The starting design was a nanobody modelled against a group-specific protein from Bacillales, which it contacted mainly through its CDR2 and CDR3 loops.

Target sequence: MFTVDNYIGSVKTNLEKQSDLLVSNLKRIFAYNFSTDIELLDFSAFIEPTRFELSIRMFSMDKEANEVFYGGNDTTVFAGSEEILPEIEYHQLNDGQLDDFFEFYEQNEETLFPQEQKVFTDWFSQCWKKAGGASLNLPSYFVFHDDYKSYDLNNNEWIDDEEKWS

Starting nanobody: EVQLVESGGGLVQAGGFLRLSCELRGSTFDDPAMAWFRQAPGKEREFVAGMKKNTYYAEFVKGRFTISRDNAKSTVYLQMSSLKPEDTAIYFCARSFFMASNFNSENFYYWGRGTQVTVSS

Computed backbone of the complex, before any changes:
Amino acid sequence: MFTVDNYIGSVKTNLEKQSDLLVSNLKRIFAYNFSTDIELLDFSAFIEPTRFELSIRMFSMDKEANEVFYGGNDTTVFAGSEEILPEIEYHQLNDGQLDDFFEFYEQNEETLFPQEQKVFTDWFSQCWKKAGGASLNLPSYFVFHDDYKSYDLNNNEWIDDEEKWS
Amino acid sequence: EVQLVESGGGLVQAGGFLRLSCELRGSTFDDPAMAWFRQAPGKEREFVAGMKKNTYYAEFVKGRFTISRDNAKSTVYLQMSSLKPEDTAIYFCARSFFMASNFNSENFYYWGRGTQVTVSS
């Protein structure tokens, strides 16, 4: 039997199993010598919801919504993008349950989606803060890939994605 | 209950144009990821065009088709021009789960019944 509380609790538990890895990767990245052309960091979550798969990639960006690349000779300078969480499974189903689960999801979508979004966002924000992200002094956002809204990690608020580029 | 209702298909001569419409009913969320897929007889369903914040097009349709949406009408459109006989297929509208990051057909649980497009030479 599927319930909202059990699903959300499962997602939270699975994400928490990955917290130490995420914090470790973020700490390593926050020690990089970032190119001066970088004006913000975009942490994009890539999700395959029918397989319950999540990965996260950091993109270094300018204010014109371009990924920054470094073509110089200083091998200590970072630009571009980097995977910070390899693909993980954030929920598990028994064999043959997939159709029944997505019927449950459809019937409860109005309740599930906001809680699901909050669980991912709160988890990432907590790891980002624990890794020292606030001390980086670089605008930083968590976004579900290609979504209209981004979460401002420094100010702890959702913004329209277009506001990052102004 | 989420429902997708396609319309605008039909018979058209090569070089012609059609506008497909897909009305999203029963959803309270703004701006879901939406896509058009097509399936020709004896072939697998294939991605045509999709949009979330950005628009995406399959290689074979770039420059000929335009995906757009009217959120006030909860409707997604596929404007098709320069139609070729190879475009003959059933066209399906689909909505992804809000969290999905790509337009793989497996990430679309909500599908319309499809609308037939037939392009004669």
């Amino acid at each position: 039997m599927f319930t909202v509380d059990n699903y959300i609790g499962s997602v939270k538990t699975n994400l928490e199993k990955q917290s130490d890895l995420l914090v470790s990767n973020l700490k390593r990245i926050f020690a990089y010598n970032f190119s001066t052309d970088i004006e913000l960091l975009d942490f994009s979550a890539f999700i395959e919801p029918t397989r319950f798969e999540l990965s996260i990639r950091m993109f270094s960006m300018d204010k014109e919504a371009n990924e920054v690349f470094y073509g110089g000779n200083d091998t200590t300078v970072f630009a571009g993008s980097e995977e910070i969480l390899p693909e993980i499974e954030y929920h598990q189903l028994n064999d043959g349950q997939l159709d029944d689960f997505f019927e449950f999801y459809e019937q409860n979508e109005e309740t599930l989606f906001p809680q699901e979004q909050k669980v991912f966002t709160d988890w990432f924000s907590q790891c980002w803060k624990k890794a020292g992200g606030a001390s980086l002094n670089l605008p930083s956002y968590f976004v579900f890939h290609d979504d209209y809204k981004s979460y401002d990690l420094n100010n702890n608020e959702w913004i329209d994605d277009e506001e990052k580029w102004s | 209950e989420v429902q997708l209702v396609e319309s605008g298909g039909g018979l058209v001569q090569a070089g012609g144009f059609l506008r497909l419409s897909c009305e999203l009913r029963g959803s309270t969320f703004d701006d879901p990821a939406m896509a058009w897929f097509r399936q020709a007889p004896g072939k697998e369903r294939e991605f045509v065009a999709g949009m979330k914040k950005n628009t995406y097009y399959a290689e074979f349709v770039k420059g000929r088709f335009t995906i757009s949406r009217d959120n006030a009408k909860s409707t997604v459109y596929l404007q098709m021009s320069s139609l070729k006989p190879e475009d003959t297929a059933i066209y399906f509208c689909a909505r992804s789960f809000f969290m999905a990051s790509n337009f793989n057909s497996e990430n679309f649980y909500y599908w319309g019944r499809g609308t037939q497009v037939t392009v004669s030479s």

Residues are numbered sequentially along each chain, not by an antibody scheme. In CDR3, Phe97 and Met99 lay against largely hydrophobic target surfaces, while Ser101 hydrogen-bonded to the backbone of target Ile47. CDR2 met an acidic target loop around Asp146. All structures and binding effects here came from computation rather than experiment.

The first candidate carried D31V and F98E. Asp31 had rested on target Tyr148, and Phe98 on target Glu109 and Phe113. With both changes in place, predicted binding fell sharply, and the starting design remained the incumbent. No reliable pose emerged, though a carboxylate near target Glu109 may have been repelled.

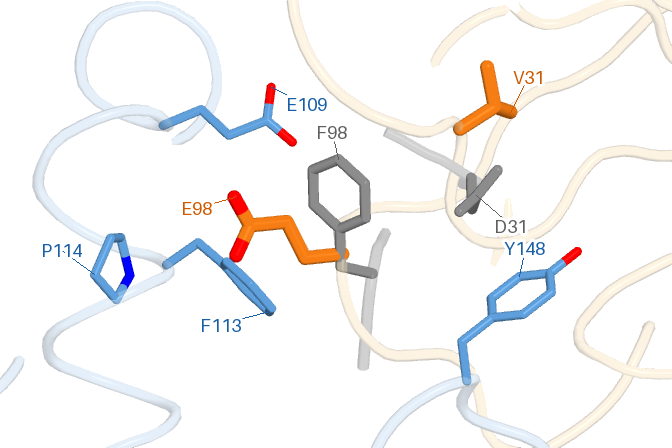
F98E and D31V are overlaid on the earlier pose near target Glu109, Phe113 and Tyr148, with old side chains gray, new ones orange and target residues blue. Throughout, dashed lines are the polar contacts of just the one model drawn; the description keeps to bonds found in a majority of the models.

Next came F97Y and E106Q. Phe97 had nestled among target Pro49, Thr50, Phe102 and Tyr105, while binder Glu106 grazed Thr50. Computed binding went down steeply. The candidate could not be placed with confidence; one possibility is that the added hydroxyl was costly to bury.

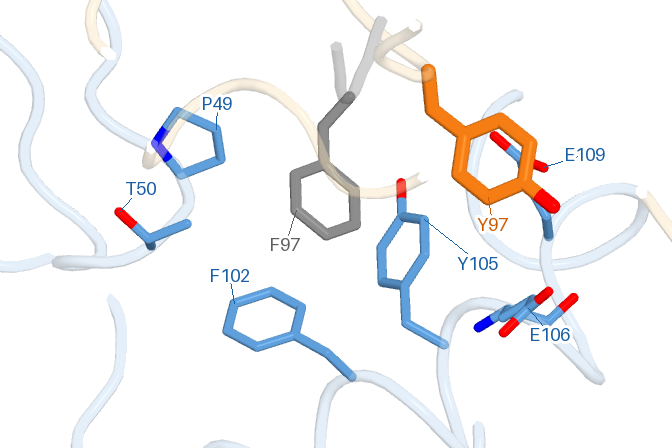
F97Y is overlaid on the earlier pose among target Pro49, Thr50, Phe102 and Tyr105.

P32Y and Y109R replaced a proline with no lasting contact and a tyrosine that brushed target Phe102 and Glu106. This variant was predicted to bind better and became the incumbent. Tyr32 lay against target Glu109, and Arg109 against target Phe102 with a salt bridge to target Glu106. Either new contact could explain the gain.

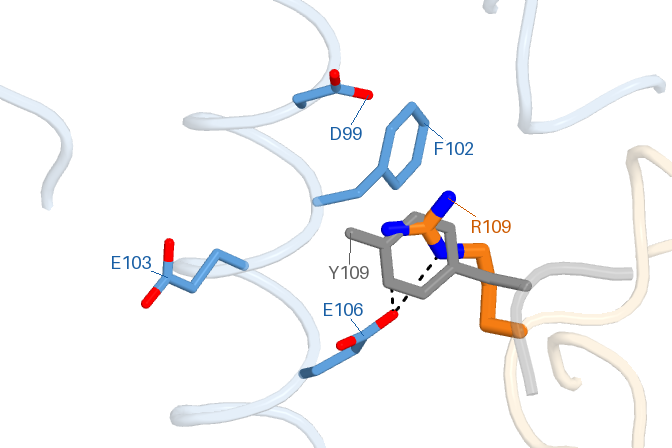
Y109R is shown beside target Phe102 and Glu106.

F98G and N107L followed. Phe98 had been touching target Phe113 and Gln117, and Asn107 hydrogen-bonding to target Glu48 and Thr50. The modelled outcome was no real change in binding, so the incumbent stayed. Leu107 packed where asparagine had bonded, and binder Tyr32 and Met99 picked up the partners of Phe98, perhaps offsetting its loss.

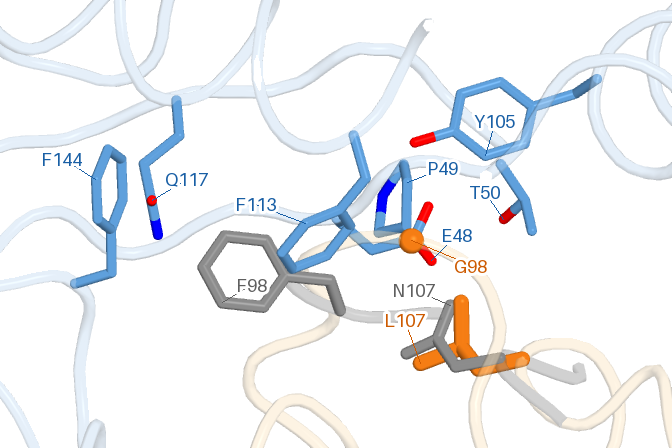
N107L and F98G are shown with target Glu48, Thr50, Phe113 and Gln117.

Another candidate combined K52R, N102L and N107T. Lys52 had lain along target Asp146 and Asp147, and both asparagines had hydrogen-bonded to target Glu48. Predicted binding deteriorated badly. Arg52 gained a salt bridge to Asp147, but Leu102 and Thr107 scarcely reached Glu48, suggesting that the lost hydrogen bonds mattered more.

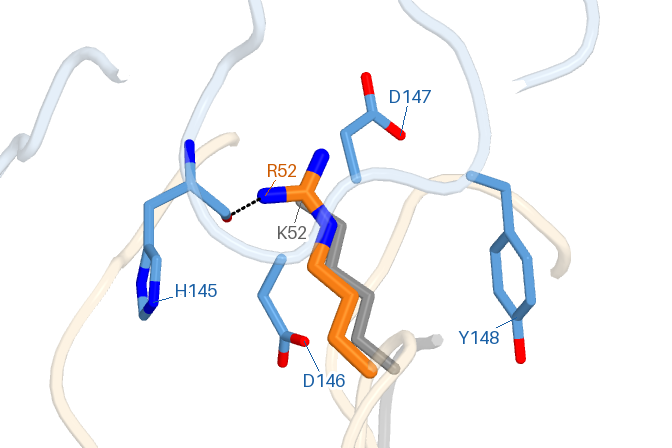
K52R is shown beside target Asp146, Asp147 and Tyr148.

K52V, F97W and S101L altered the lysine on the acidic loop, the ring beside target Pro49 and the serine bonded to target Ile47. Computed binding strength seemed far lower than the incumbent's. Val52 lost target Asp147, Trp97 lost target Thr50 and Tyr105, and Leu101 lost both hydrogen bonds. The larger side chains may have displaced CDR3.

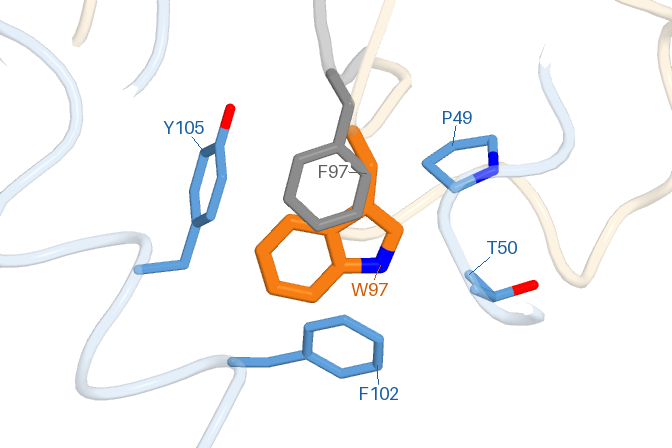
F97W is shown among target Pro49, Thr50, Phe102 and Tyr105.

A100S, S101F and Y110D came next. Ala100 had touched target Pro49, Ser101 had bonded to target Ile47, and Tyr110 had met target Glu106 and Glu109. With these in place, expected binding dropped steeply. Ser100 kept its contact, but Phe101 lost the hydrogen bonds, and binder Arg95 its salt bridge to Glu109. Asp110 sat near target Glu106, probably adding repulsion.

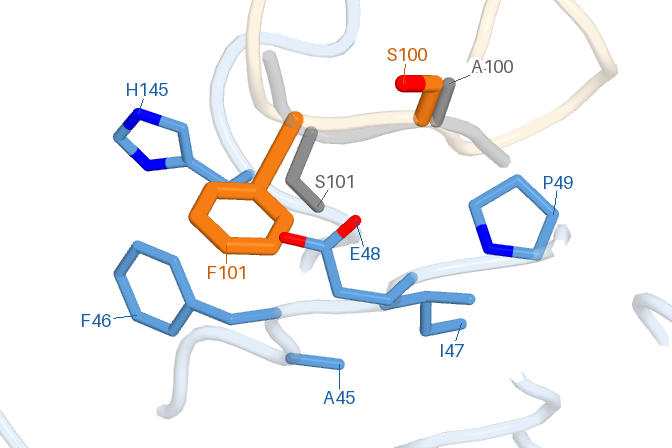
S101F and A100S are shown along target Phe46, Ile47, Glu48 and Pro49.

K52R, F97Y and S101I revisited the residues facing target Asp147, Tyr105 and Ile47, respectively. Predicted binding went down markedly. Arg52 again bridged to Asp147, but Tyr97 lost Tyr105 and Ile101 no longer bonded to Ile47. A branched side chain may have hindered the close approach that backbone pairing requires.

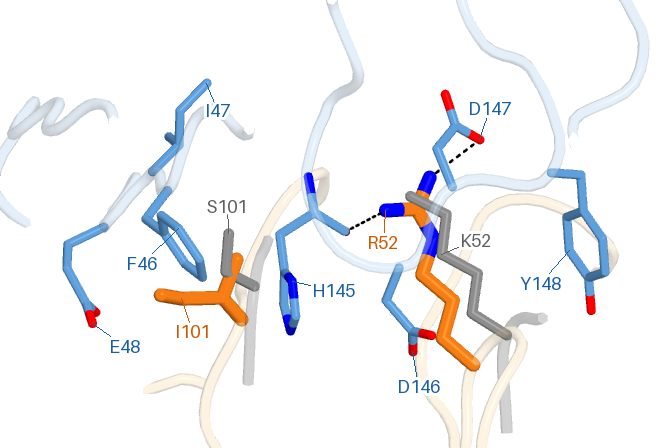
K52R and S101I are shown with target Phe46, Ile47, Asp146 and Asp147.

R95L, F97L and R109S replaced the arginines paired with target Glu109 and Glu106, along with the ring against target Phe102. This variant was modelled to bind much worse. It had no dependable pose, but removing two positive charges opposite an acidic surface plausibly contributed.

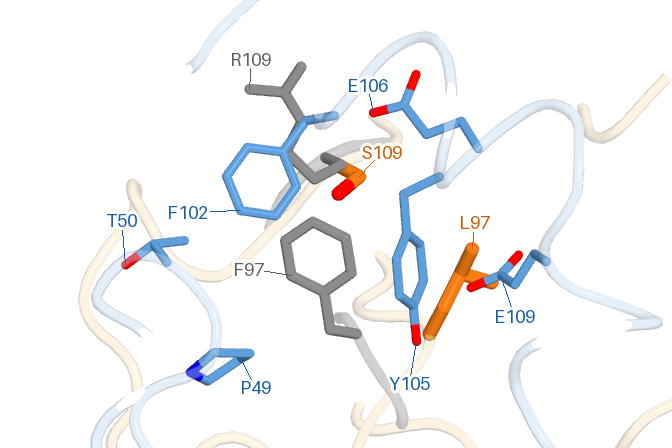
F97L and R109S are overlaid on the earlier pose near target Pro49, Phe102 and Glu106.

A100S and N104Y changed the alanine on target Pro49 and an asparagine that skimmed target Glu48. The predicted outcome was a loss of binding. Both new residues kept similar contacts, leaving the result largely unexplained, although elsewhere binder Glu106 lost a salt bridge to target Arg51.

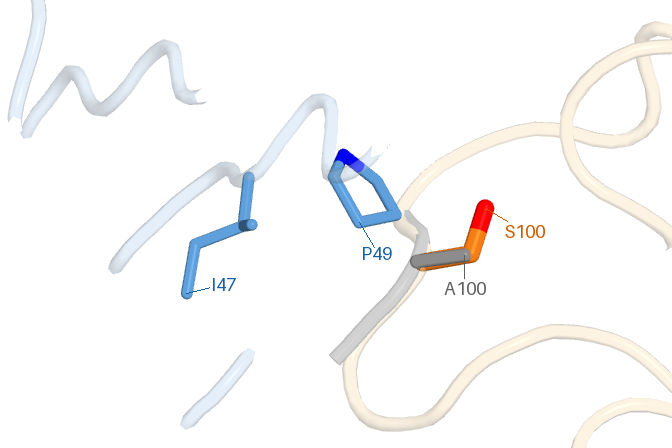
A100S is shown beside target Ile47 and Pro49.

F97S and S101E exchanged the ring between target Pro49 and Phe102 and the serine on the strand bearing target Ile47. Computed binding deteriorated greatly. Ser97 made only glancing contacts, while Glu101 kept the bond between backbones but approached target Glu48. Lost packing and charge repulsion were both likely causes.

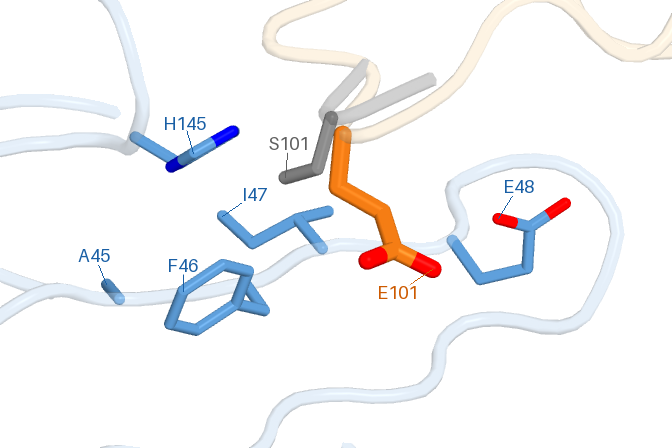
S101E is shown beside target Phe46, Ile47 and Glu48.

M99L and N104R were then paired. Met99 had sat among target Ile47, Glu116, Phe120 and Phe144, with Asn104 just reaching target Glu48. Predicted binding strength seemed higher than the incumbent's, and both changes were carried forward. Leu99 kept the same partners, and Arg104 formed a salt bridge to Glu48 despite lying near target Arg51. The new charge pair, the less flexible leucine or both may have helped.

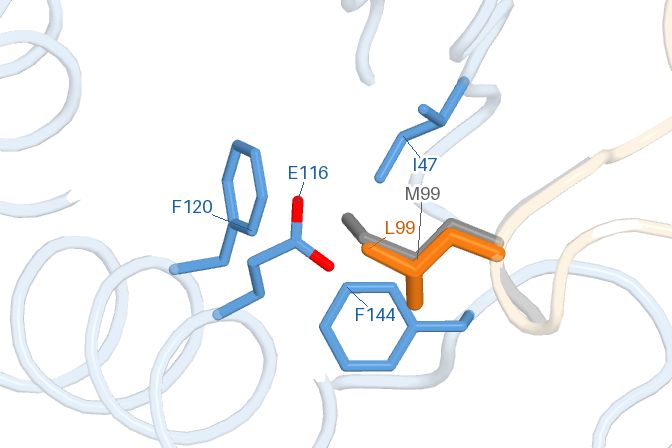
M99L is shown among target Ile47, Glu116, Phe120 and Phe144.

K53H and L99Y changed that pocket leucine and a lysine salt-bridged to target Asp161. With these in place, modelled binding fell a long way. His53 lost the bridge, and Tyr99 bonded to the backbone of target Gln117 but left Phe120. Binder Arg95 also lost its salt bridge, so the bulkier ring may have shifted CDR3.

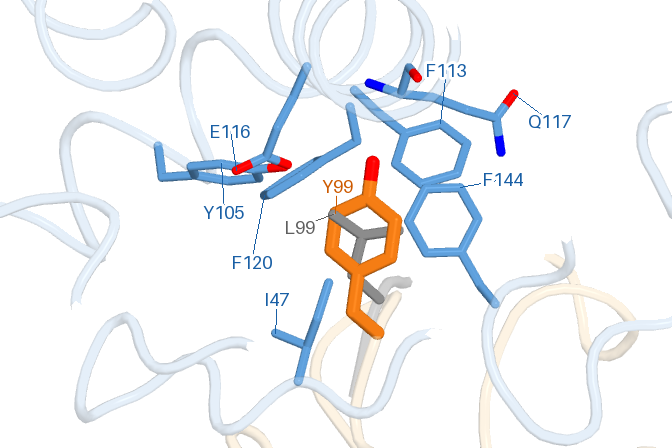
L99Y is shown among target Ile47, Phe113, Gln117, Phe120 and Phe144.

F98M and E106L replaced the ring on target Phe113 and the glutamate grazing target Thr50. Expected binding went down. Met98 touched target Tyr105 instead of Phe113, while Leu106 remained peripheral; these small shifts offered no clear explanation.

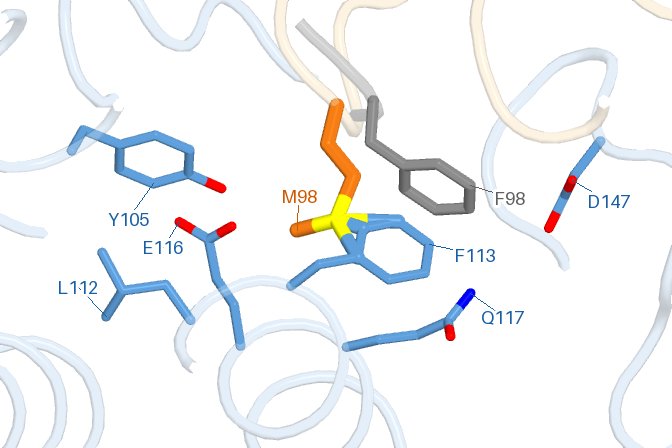
F98M is shown near target Tyr105 and Phe113.

D31N, F98G and F103Y were made together. Of the old residues, only Phe98 had held a steady contact, with target Phe113. The variant was predicted to bind better and replaced the incumbent. Asn31 now touched Phe113, Leu99 extended to target Phe113 and Gln117, and Tyr103 brushed target Asp146. Glycine may have made room for its neighbours, though its effect was never isolated.

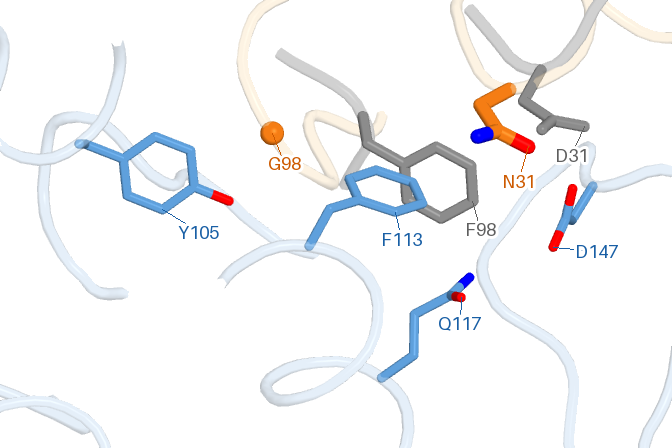
F98G and D31N are shown with target Tyr105, Phe113 and Gln117.

This candidate was the best overall, with predicted binding far above that of the starting design and a confidently modelled interface. It carried D31N, P32Y, F98G, M99L, F103Y, N104R and Y109R.

Final nanobody: EVQLVESGGGLVQAGGFLRLSCELRGSTFDNYAMAWFRQAPGKEREFVAGMKKNTYYAEFVKGRFTISRDNAKSTVYLQMSSLKPEDTAIYFCARSFGLASNYRSENFRYWGRGTQVTVSS

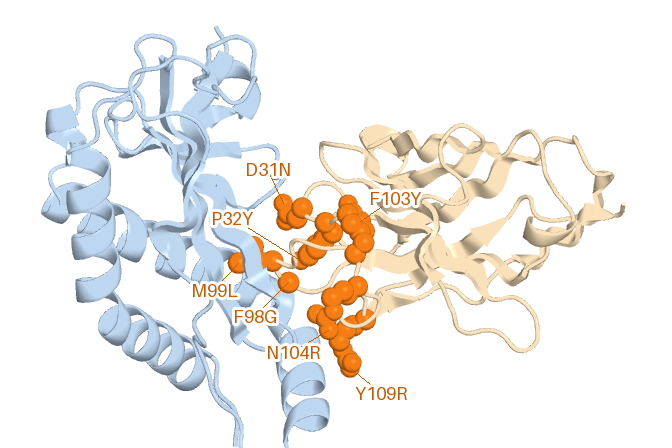
The final complex is shown with the target pale blue, the binder pale orange and side chains that differ from the start as orange spheres.

Because changes always came in groups, preferences at single positions remain inferences. The predictions favored a snug CDR3 core: phenylalanine at binder position 97, leucine at 99, alanine at 100, and a small serine at 101 bonded to the backbone of target Ile47. Position 98 needed no side chain, with binder Asn31, Tyr32 and Leu99 covering target Phe113.

Around that core, the predictions favored positive charges and hydrogen-bond donors facing the target's acids. Binder Lys52, Lys53, Arg95, Arg104 and Arg109 paired with target Asp147, Asp161, Glu109, Glu48 and Glu106, respectively, while binder Asn54 bonded to target Asp146, and binder Asn102 and Asn107 to target Glu48. They disfavored candidates that replaced Phe97, enlarged Ser101, put tyrosine at 99, removed those salt bridges or set new carboxylates beside the target's glutamates.